# Editing a minibinder against a barstar domain protein

The starting design is a 93-residue minibinder that rests its third and fourth helices against a bacterial barstar (barnase inhibitor) domain-containing protein.

Target sequence: MKDFYVGFEGEPEIRFVVNGVGVPEQVLRIWDGYFDAIVERIELESGQWTGLALPYHLHEGWYDGAPWKVPDLVHVLGQWRRIRTAGLSPQCLEVHAAVLELLNTAVECNAEVWISEE

Starting binder: GIKEVALGFLDDLIEAVSEGAKTSPALREVLENAEKKREEVEAKPSLTEYQASRARRQVAHFAYGIMKRHGFEDLAKILENLVLKYVELLKAQ

Modelled complex:
Amino acid sequence: MKDFYVGFEGEPEIRFVVNGVGVPEQVLRIWDGYFDAIVERIELESGQWTGLALPYHLHEGWYDGAPWKVPDLVHVLGQWRRIRTAGLSPQCLEVHAAVLELLNTAVECNAEVWISEE
Amino acid sequence: GIKEVALGFLDDLIEAVSEGAKTSPALREVLENAEKKREEVEAKPSLTEYQASRARRQVAHFAYGIMKRHGFEDLAKILENLVLKYVELLKAQ
Repeated sequence: MKDFYVGFEGEPEIRFVVNGVGVPEQVLRIWDGYFDAIVERIELESGQWTGLALPYHLHEGWYDGAPWKVPDLVHVLGQWRRIRTAGLSPQCLEVHAAVLELLNTAVECNAEVWISEE
Repeated sequence: GIKEVALGFLDDLIEAVSEGAKTSPALREVLENAEKKREEVEAKPSLTEYQASRARRQVAHFAYGIMKRHGFEDLAKILENLVLKYVELLKAQ
């Protein structure tokens, strides 16, 4: 489990959770500010928000405390991989890499990924 | 600047829901929430990009949830377009 939230107690936390039959639960904790800096770089696809971008900007229920299941993990993995990382802080670069690894593991293991804000 | 972008989003949303808020308690909640956030943002001398994004997201999520649950589909579409506009404007700062 990687932790990018240490030192931000009281601030919004983004959690990624990997769940699958026979797969040990993996949890990734991220300060919302690191996540925000990365996700805002996701570009429109054919003039539309897709993958993680739509729920991040408009997710009905994102702030209701209930975990939200990431749809179409293969697409989301590709979307995350294509994010331009030039100019990101060292901490944001580590977060980007950690999320990429988590998504790749989930795809390889046919697991689900759930996101929540704590 | 960053603060003007944040206020611009709030002003546009307030304008979009003001007429409906006269007859809809749900849209009145949207309006009041946006007005409260606007006061908070206006009172700050400046905002970081994160603070502007957070303020927009908090208000947009609340408004969108209400609009979708109550069937205000035209307003929900307007809000989607406002979010797109202000995400791009913030990046341009």

On helix 3, Tyr50, Ser53, Arg54, Arg56 and Arg57 face an acidic patch formed by the target's Asp32, Asp36, Glu40 and Glu117. Further along, His61 and Tyr64 lie against target Leu58. Helix 4 adds contacts with target Glu40, Leu44, Trp49, His57 and Leu58.

All structures and binding effects here are computed estimates that await experimental confirmation. Each mutant is made from, and compared with, the best design so far, called the template. Residues belong to the binder unless marked as the target's.

## Arginine in place of Ser53

Ser53, on helix 3, hydrogen bonds to target Asp36 and Glu40. Is the arginine mutant predicted to outperform the template at binding? Yes, and it becomes the new template.

Arg53 lies against both acids and forms a salt bridge with target Asp36. Arg56 and Lys91 lose their polar links to target Glu40, but a long, positive side chain in this acidic patch probably more than compensates.

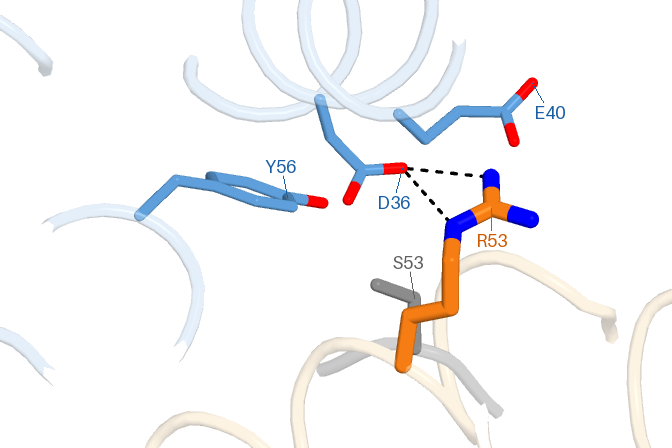
Arginine in place of Ser53 beside target Asp36, Glu40 and Tyr56, with the old side chain gray, the new one orange and target residues blue. Only one of the repeated predictions is pictured each time, with dashes for its possible hydrogen bonds; the text follows the consensus of the predictions, so the two can differ.

## Phenylalanine in place of Tyr50, serine in place of Arg69, methionine in place of Glu80

Tyr50 hydrogen bonds to target Asp32 and rests on target Gly33 and Asp36. Arg69 only grazes target Glu60, as Glu80 does target Leu58. Do these edits raise predicted binding? They don't; they lower it sharply.

No reliable bound arrangement emerges. Losing the tyrosine hydroxyl may matter, though its effect cannot be separated from the other edits.

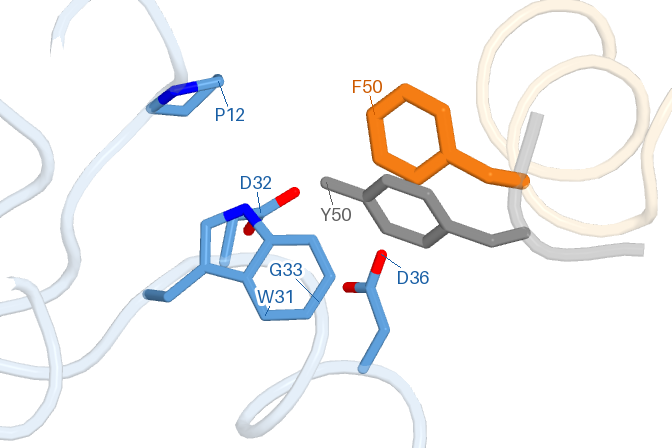
Phenylalanine in place of Tyr50, near target Trp31, Asp32, Gly33 and Asp36.

## Tyrosine in place of His61, tryptophan in place of Phe62, tyrosine in place of Arg69

His61 hydrogen bonds to the backbone of target Pro55, Tyr56 and His59. Phe62 has no lasting contact, and Arg69 skims target Glu60. With these helix 3 edits, is binding predicted to drop? Yes, steeply.

The binder's placement becomes uncertain. Larger rings may not fit where histidine meets the target backbone.

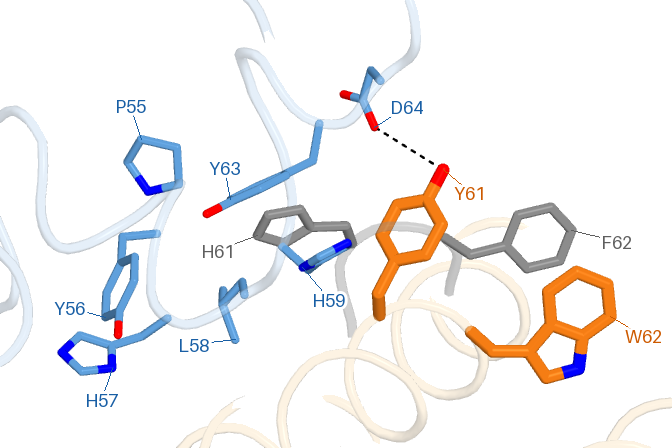
Tyrosine in place of His61 and tryptophan in place of Phe62, near target Pro55 through His59 and Tyr63.

## Asparagine in place of Arg54, alanine in place of Arg57 and Leu79

Both arginines form salt bridges with target Asp32 and Glu117, and Arg57 also pairs with target Asp36. Leu79, on helix 4, has no regular partner on the target. Would this mutant be a stronger or weaker candidate? Much weaker, the prediction suggests.

It has no dependable docking position. Removing two positive charges from the acidic patch is the likeliest cause, though the smaller residue at 79 could also unsettle the fold.

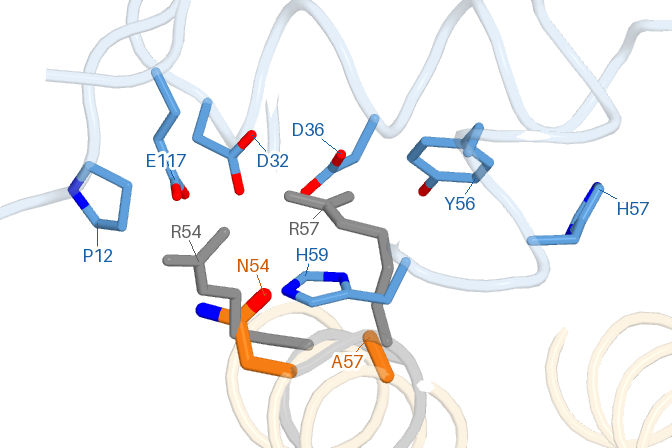
Alanine in place of Arg57 and asparagine in place of Arg54, near target Asp32, Asp36 and Glu117.

## Phenylalanine in place of Tyr50, lysine in place of Arg53, tyrosine in place of Lys68

Tyr50 hydrogen bonds to target Asp32, Arg53 pairs with target Asp36, and Lys68 makes no consistent contact. Is modelled binding tightened or loosened? Greatly loosened, by the look of it.

The complex is too uncertain to inspect. Phenylalanine lacks the hydroxyl and lysine offers fewer hydrogen bonds than arginine, but any of the edits could be responsible.

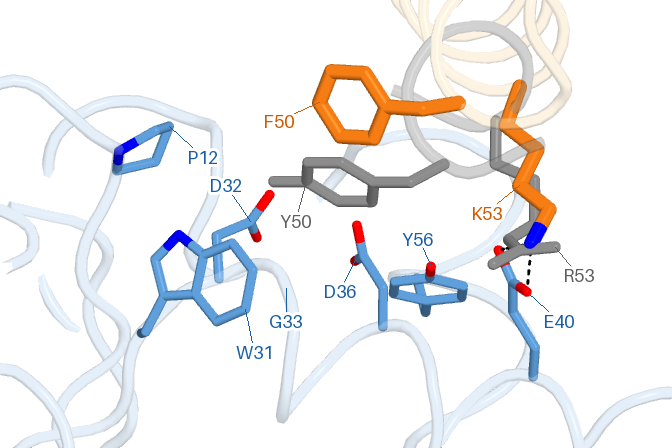
Phenylalanine in place of Tyr50 and lysine in place of Arg53, near target Asp32, Asp36 and Glu40.

## Methionine in place of Arg53, tyrosine in place of Phe62 and Val83

Arg53 pairs with target Asp36, Phe62 has no fixed partner, and Val83 on helix 4 leans on target Trp49. Which way is affinity expected to shift? Downward, by a wide margin.

No clear binding mode appears. Methionine cannot form the salt bridge, and tyrosine may be too bulky at 83.

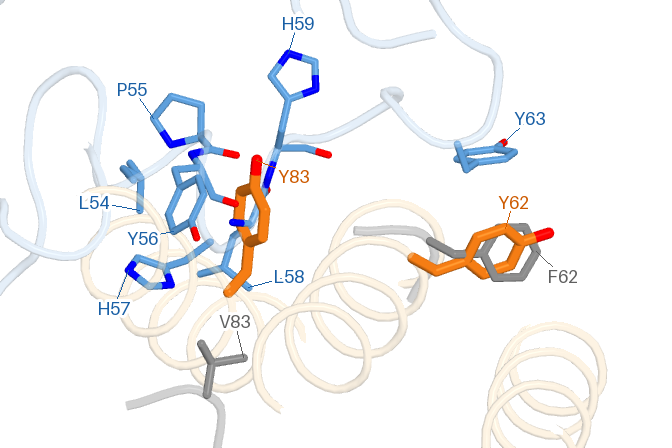
Tyrosine in place of Phe62 and Val83, overlaid on the template's pose near target Leu54 through His59 and Tyr63.

## Lysine in place of Tyr50, histidine in place of Arg57, methionine in place of Arg69

Tyr50 and Arg57 both engage target Asp32 and Asp36, while Arg69 brushes target Glu60. Does this mutant outperform the template in computed binding? No, it falls far short.

Its position on the target is unresolved. Histidine is shorter than arginine and mostly neutral, so it probably forfeits salt bridges that Lys50 cannot replace.

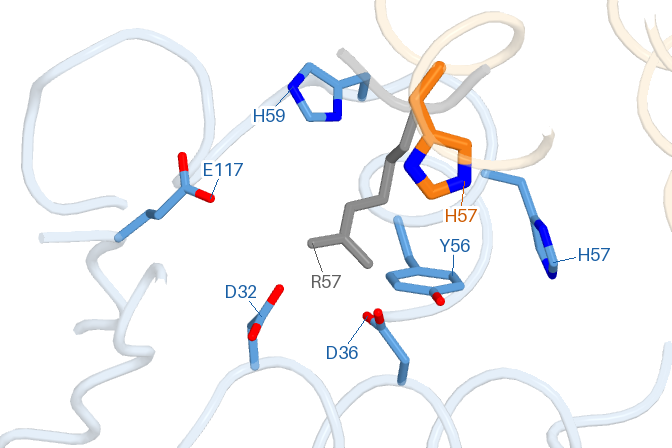
Histidine in place of Arg57, near target Asp32, Asp36, Tyr56 and Glu117.

## Alanine in place of Lys68

Lys68 sits late in helix 3, without a persistent target contact. Does trimming it raise predicted binding? It doesn't; it lowers it drastically.

The binder can no longer be placed reliably, which the contacts don't explain. The earlier mutant carrying Tyr68 may therefore also have suffered from losing this lysine.

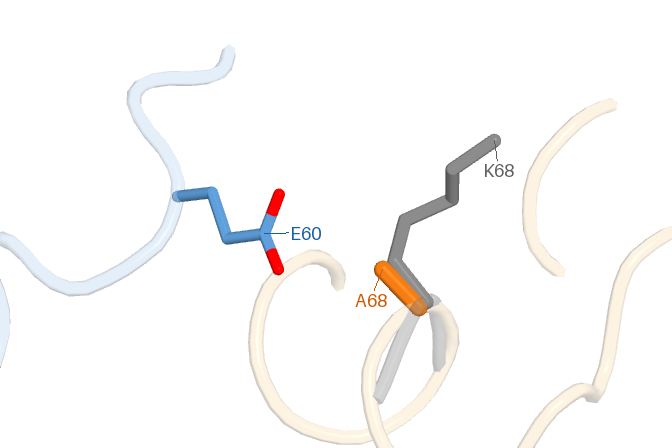
Alanine in place of Lys68, overlaid on the template's pose near target Glu60.

## Arginine in place of Phe62, valine in place of Leu84

Phe62 has no stable target contact, while Leu84 on helix 4 nestles against target Leu44 and Trp49. Given both edits, is binding predicted to drop? No, it stays about level, and the template is kept.

Val84 touches the same two residues, and Arg62 finds no regular partner. This hydrophobic patch apparently accepts a smaller nonpolar side chain.

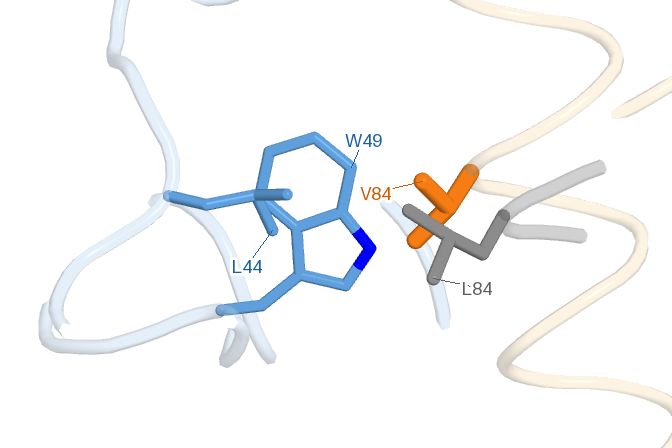
Valine in place of Leu84, beside target Leu44 and Trp49.

## Histidine in place of Val83, glutamine in place of Leu84

Both original residues touch target Trp49, and Leu84 also meets target Leu44. Would this be a stronger or weaker candidate for binding? Far weaker, by the prediction.

No trustworthy complex results. Polar side chains probably suit this greasy surface poorly, though neither edit is tested alone.

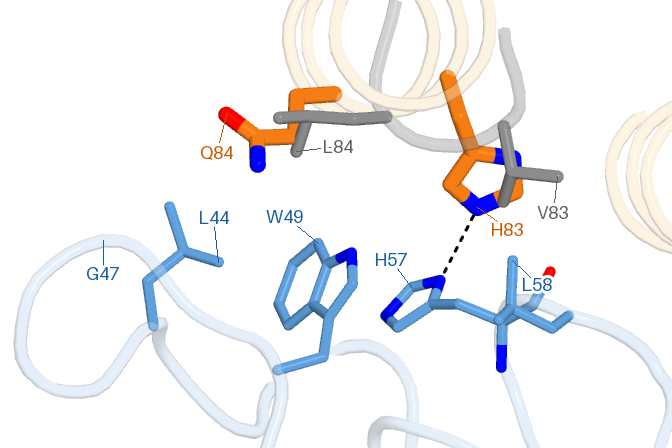
Histidine in place of Val83 and glutamine in place of Leu84, near target Leu44, Trp49 and His57.

## Tyrosine in place of Glu80, arginine in place of Lys91

Along helix 4, Glu80 hardly reaches target Leu58, and Lys91 just grazes target Glu40. Is modelled binding tightened or loosened? Greatly tightened, it seems, and both edits enter the template.

Tyr80 lies against target Trp49 and Leu58 and hydrogen bonds to the tryptophan's backbone. Arg91 forms a salt bridge with target Glu40 and hydrogen bonds to the backbone of target Glu40 and Ile42. Both marginal positions now engage the target, so both may contribute.

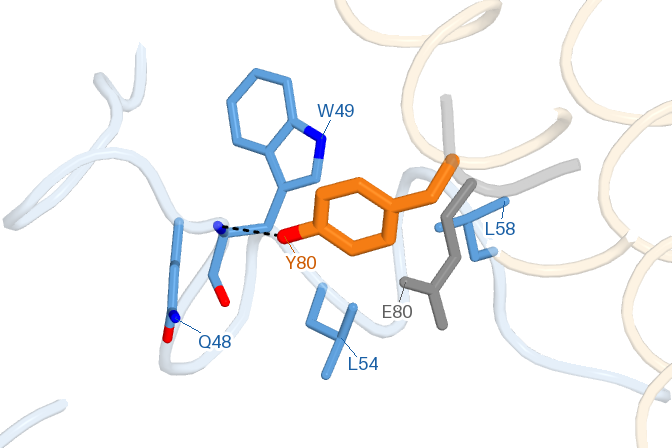
Tyrosine in place of Glu80, near target Gln48, Trp49, Leu54 and Leu58.

## Glutamate in place of Lys22

Lys22 lies on helix 1, away from the interface. Which way does reversing its charge shift predicted affinity? Neither; it is likely unchanged, so the template stays.

Glu22 makes no lasting target contact either. Arg91 gains a salt bridge with target Glu43, without evident benefit.

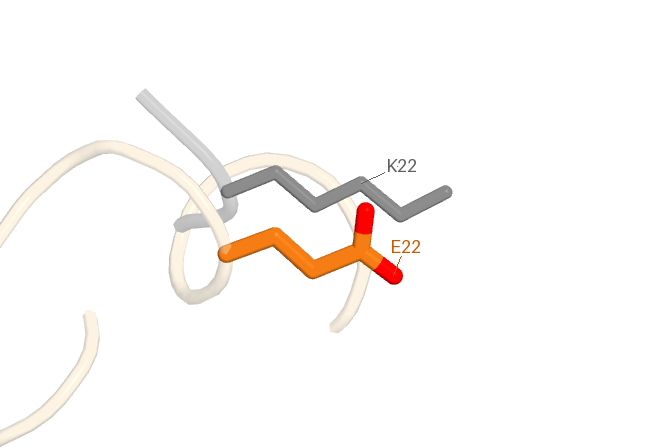
Glutamate in place of Lys22, with no target residue near enough to draw.

## Alanine in place of Gly65, phenylalanine in place of Met67

On helix 3, Gly65 lightly touches target Glu60, and Met67 has no consistent contact. Is this mutant expected to outperform the template? No, they perform alike, and neither edit is kept.

Ala65 settles against target Glu60, Phe67 remains unengaged, and His61 regains a hydrogen bond to the backbone of target Pro55. These additions seem too minor to matter.

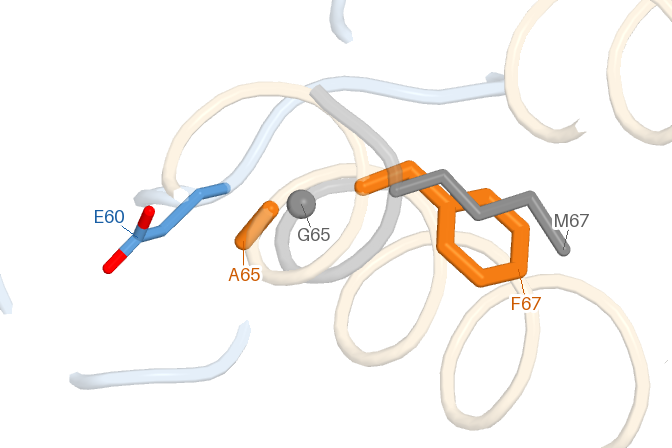
Alanine in place of Gly65 and phenylalanine in place of Met67, with target Glu60.

## Tyrosine in place of Gln58, isoleucine in place of Leu84, threonine in place of Val87

Gln58, on helix 3, has no regular target partner. Leu84 meets target Leu44 and Trp49, and Val87 touches the same tryptophan. Do these edits raise computed binding? They do, and all three join the template.

Ile84 keeps leucine's partners, Thr87 adds target His57, and Tyr58 makes no persistent contact. Elsewhere, Arg91 pairs with target Glu43, while His61 loses touch with target Tyr63. A better fit along helix 4 is plausible, but no single edit can be credited.

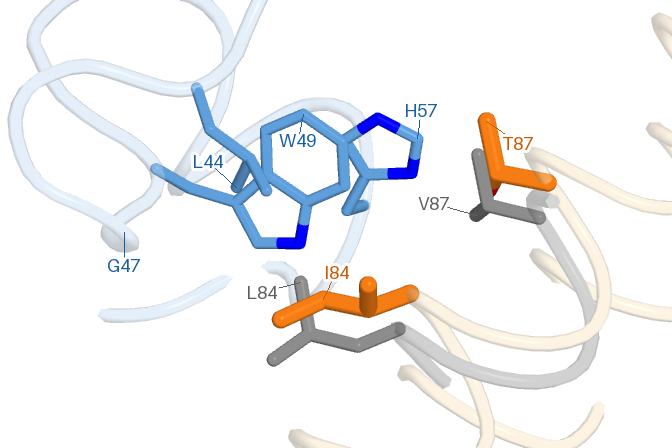
Isoleucine in place of Leu84 and threonine in place of Val87, near target Leu44, Trp49 and His57.

## Glutamine in place of His61, leucine in place of Tyr80

His61 hydrogen bonds to the backbone of target Tyr56, Tyr80 to that of target Trp49, and both touch target Leu58. With both replaced, is binding predicted to drop? Yes, so the template stands.

Gln61 keeps histidine's contacts and adds a backbone bond to target Pro55, while Phe62 reaches target Tyr63. However, Leu80 only skims the surface, and Thr87 loses target Trp49 and His57. The cost therefore seems to arise along helix 4.

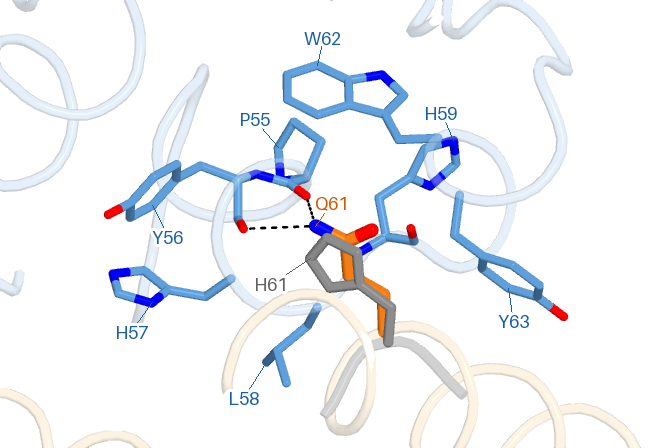
Glutamine in place of His61, near target Pro55 through His59, Trp62 and Tyr63.

## Isoleucine in place of His61, threonine in place of Val83

His61 bonds to the backbone of target Tyr56, and Val83 now rests on target His57. Would this mutant be a stronger or weaker candidate? Much weaker, according to the prediction.

Its bound position is unclear. Isoleucine's side chain cannot hydrogen bond, and threonine makes a nonpolar contact more polar, so either could be at fault.

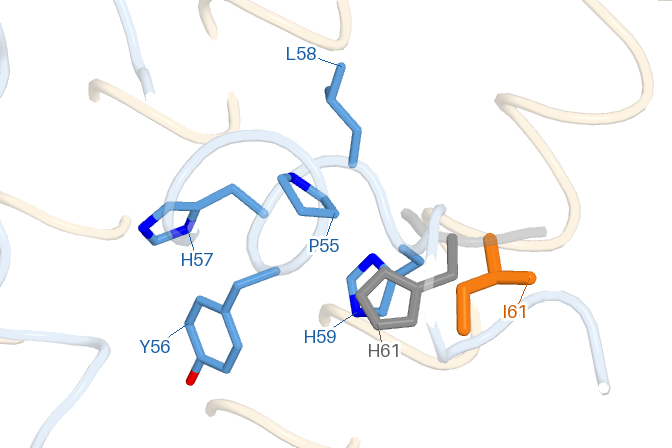
Isoleucine in place of His61, near target Pro55 through His59.

## The final design and what the target wants

The best design carries Arg53, Tyr58, Tyr80, Ile84, Thr87 and Arg91. It is predicted to bind far better than the start, with a confidently modelled interface.

Final binder: GIKEVALGFLDDLIEAVSEGAKTSPALREVLENAEKKREEVEAKPSLTEYQARRARRYVAHFAYGIMKRHGFEDLAKILYNLVIKYTELLRAQ

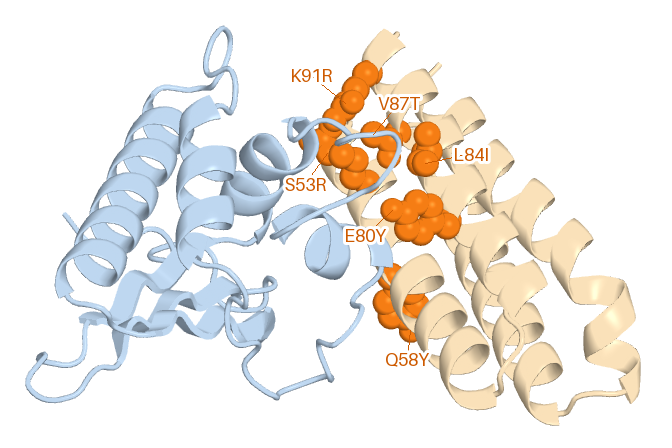
The final complex, with the target pale blue, the binder pale orange and side chains that differ from the start as orange spheres.

On helix 3, the predictions favor arginines at 53, 54 and 57 against the target's acidic patch, with Tyr50 bonding to target Asp32. Position 61 appears to need a modestly sized side chain that can hydrogen bond to the target backbone, while Tyr64 covers target Leu58.

On helix 4, they favor tyrosine at 80 and compact side chains around target Leu44, Trp49 and His57: valine at 83, an aliphatic residue at 84, and threonine or valine at 87. Arginine at 91 reaches target Glu40 and Glu43.

Mostly on the evidence of combined edits, the predictions argue against removing the interface arginines or tyrosine hydroxyls, putting bulky or nonpolar residues at 61, enlarging 83, or making 83 and 84 polar. They also favor keeping Lys68, although no contact shows why.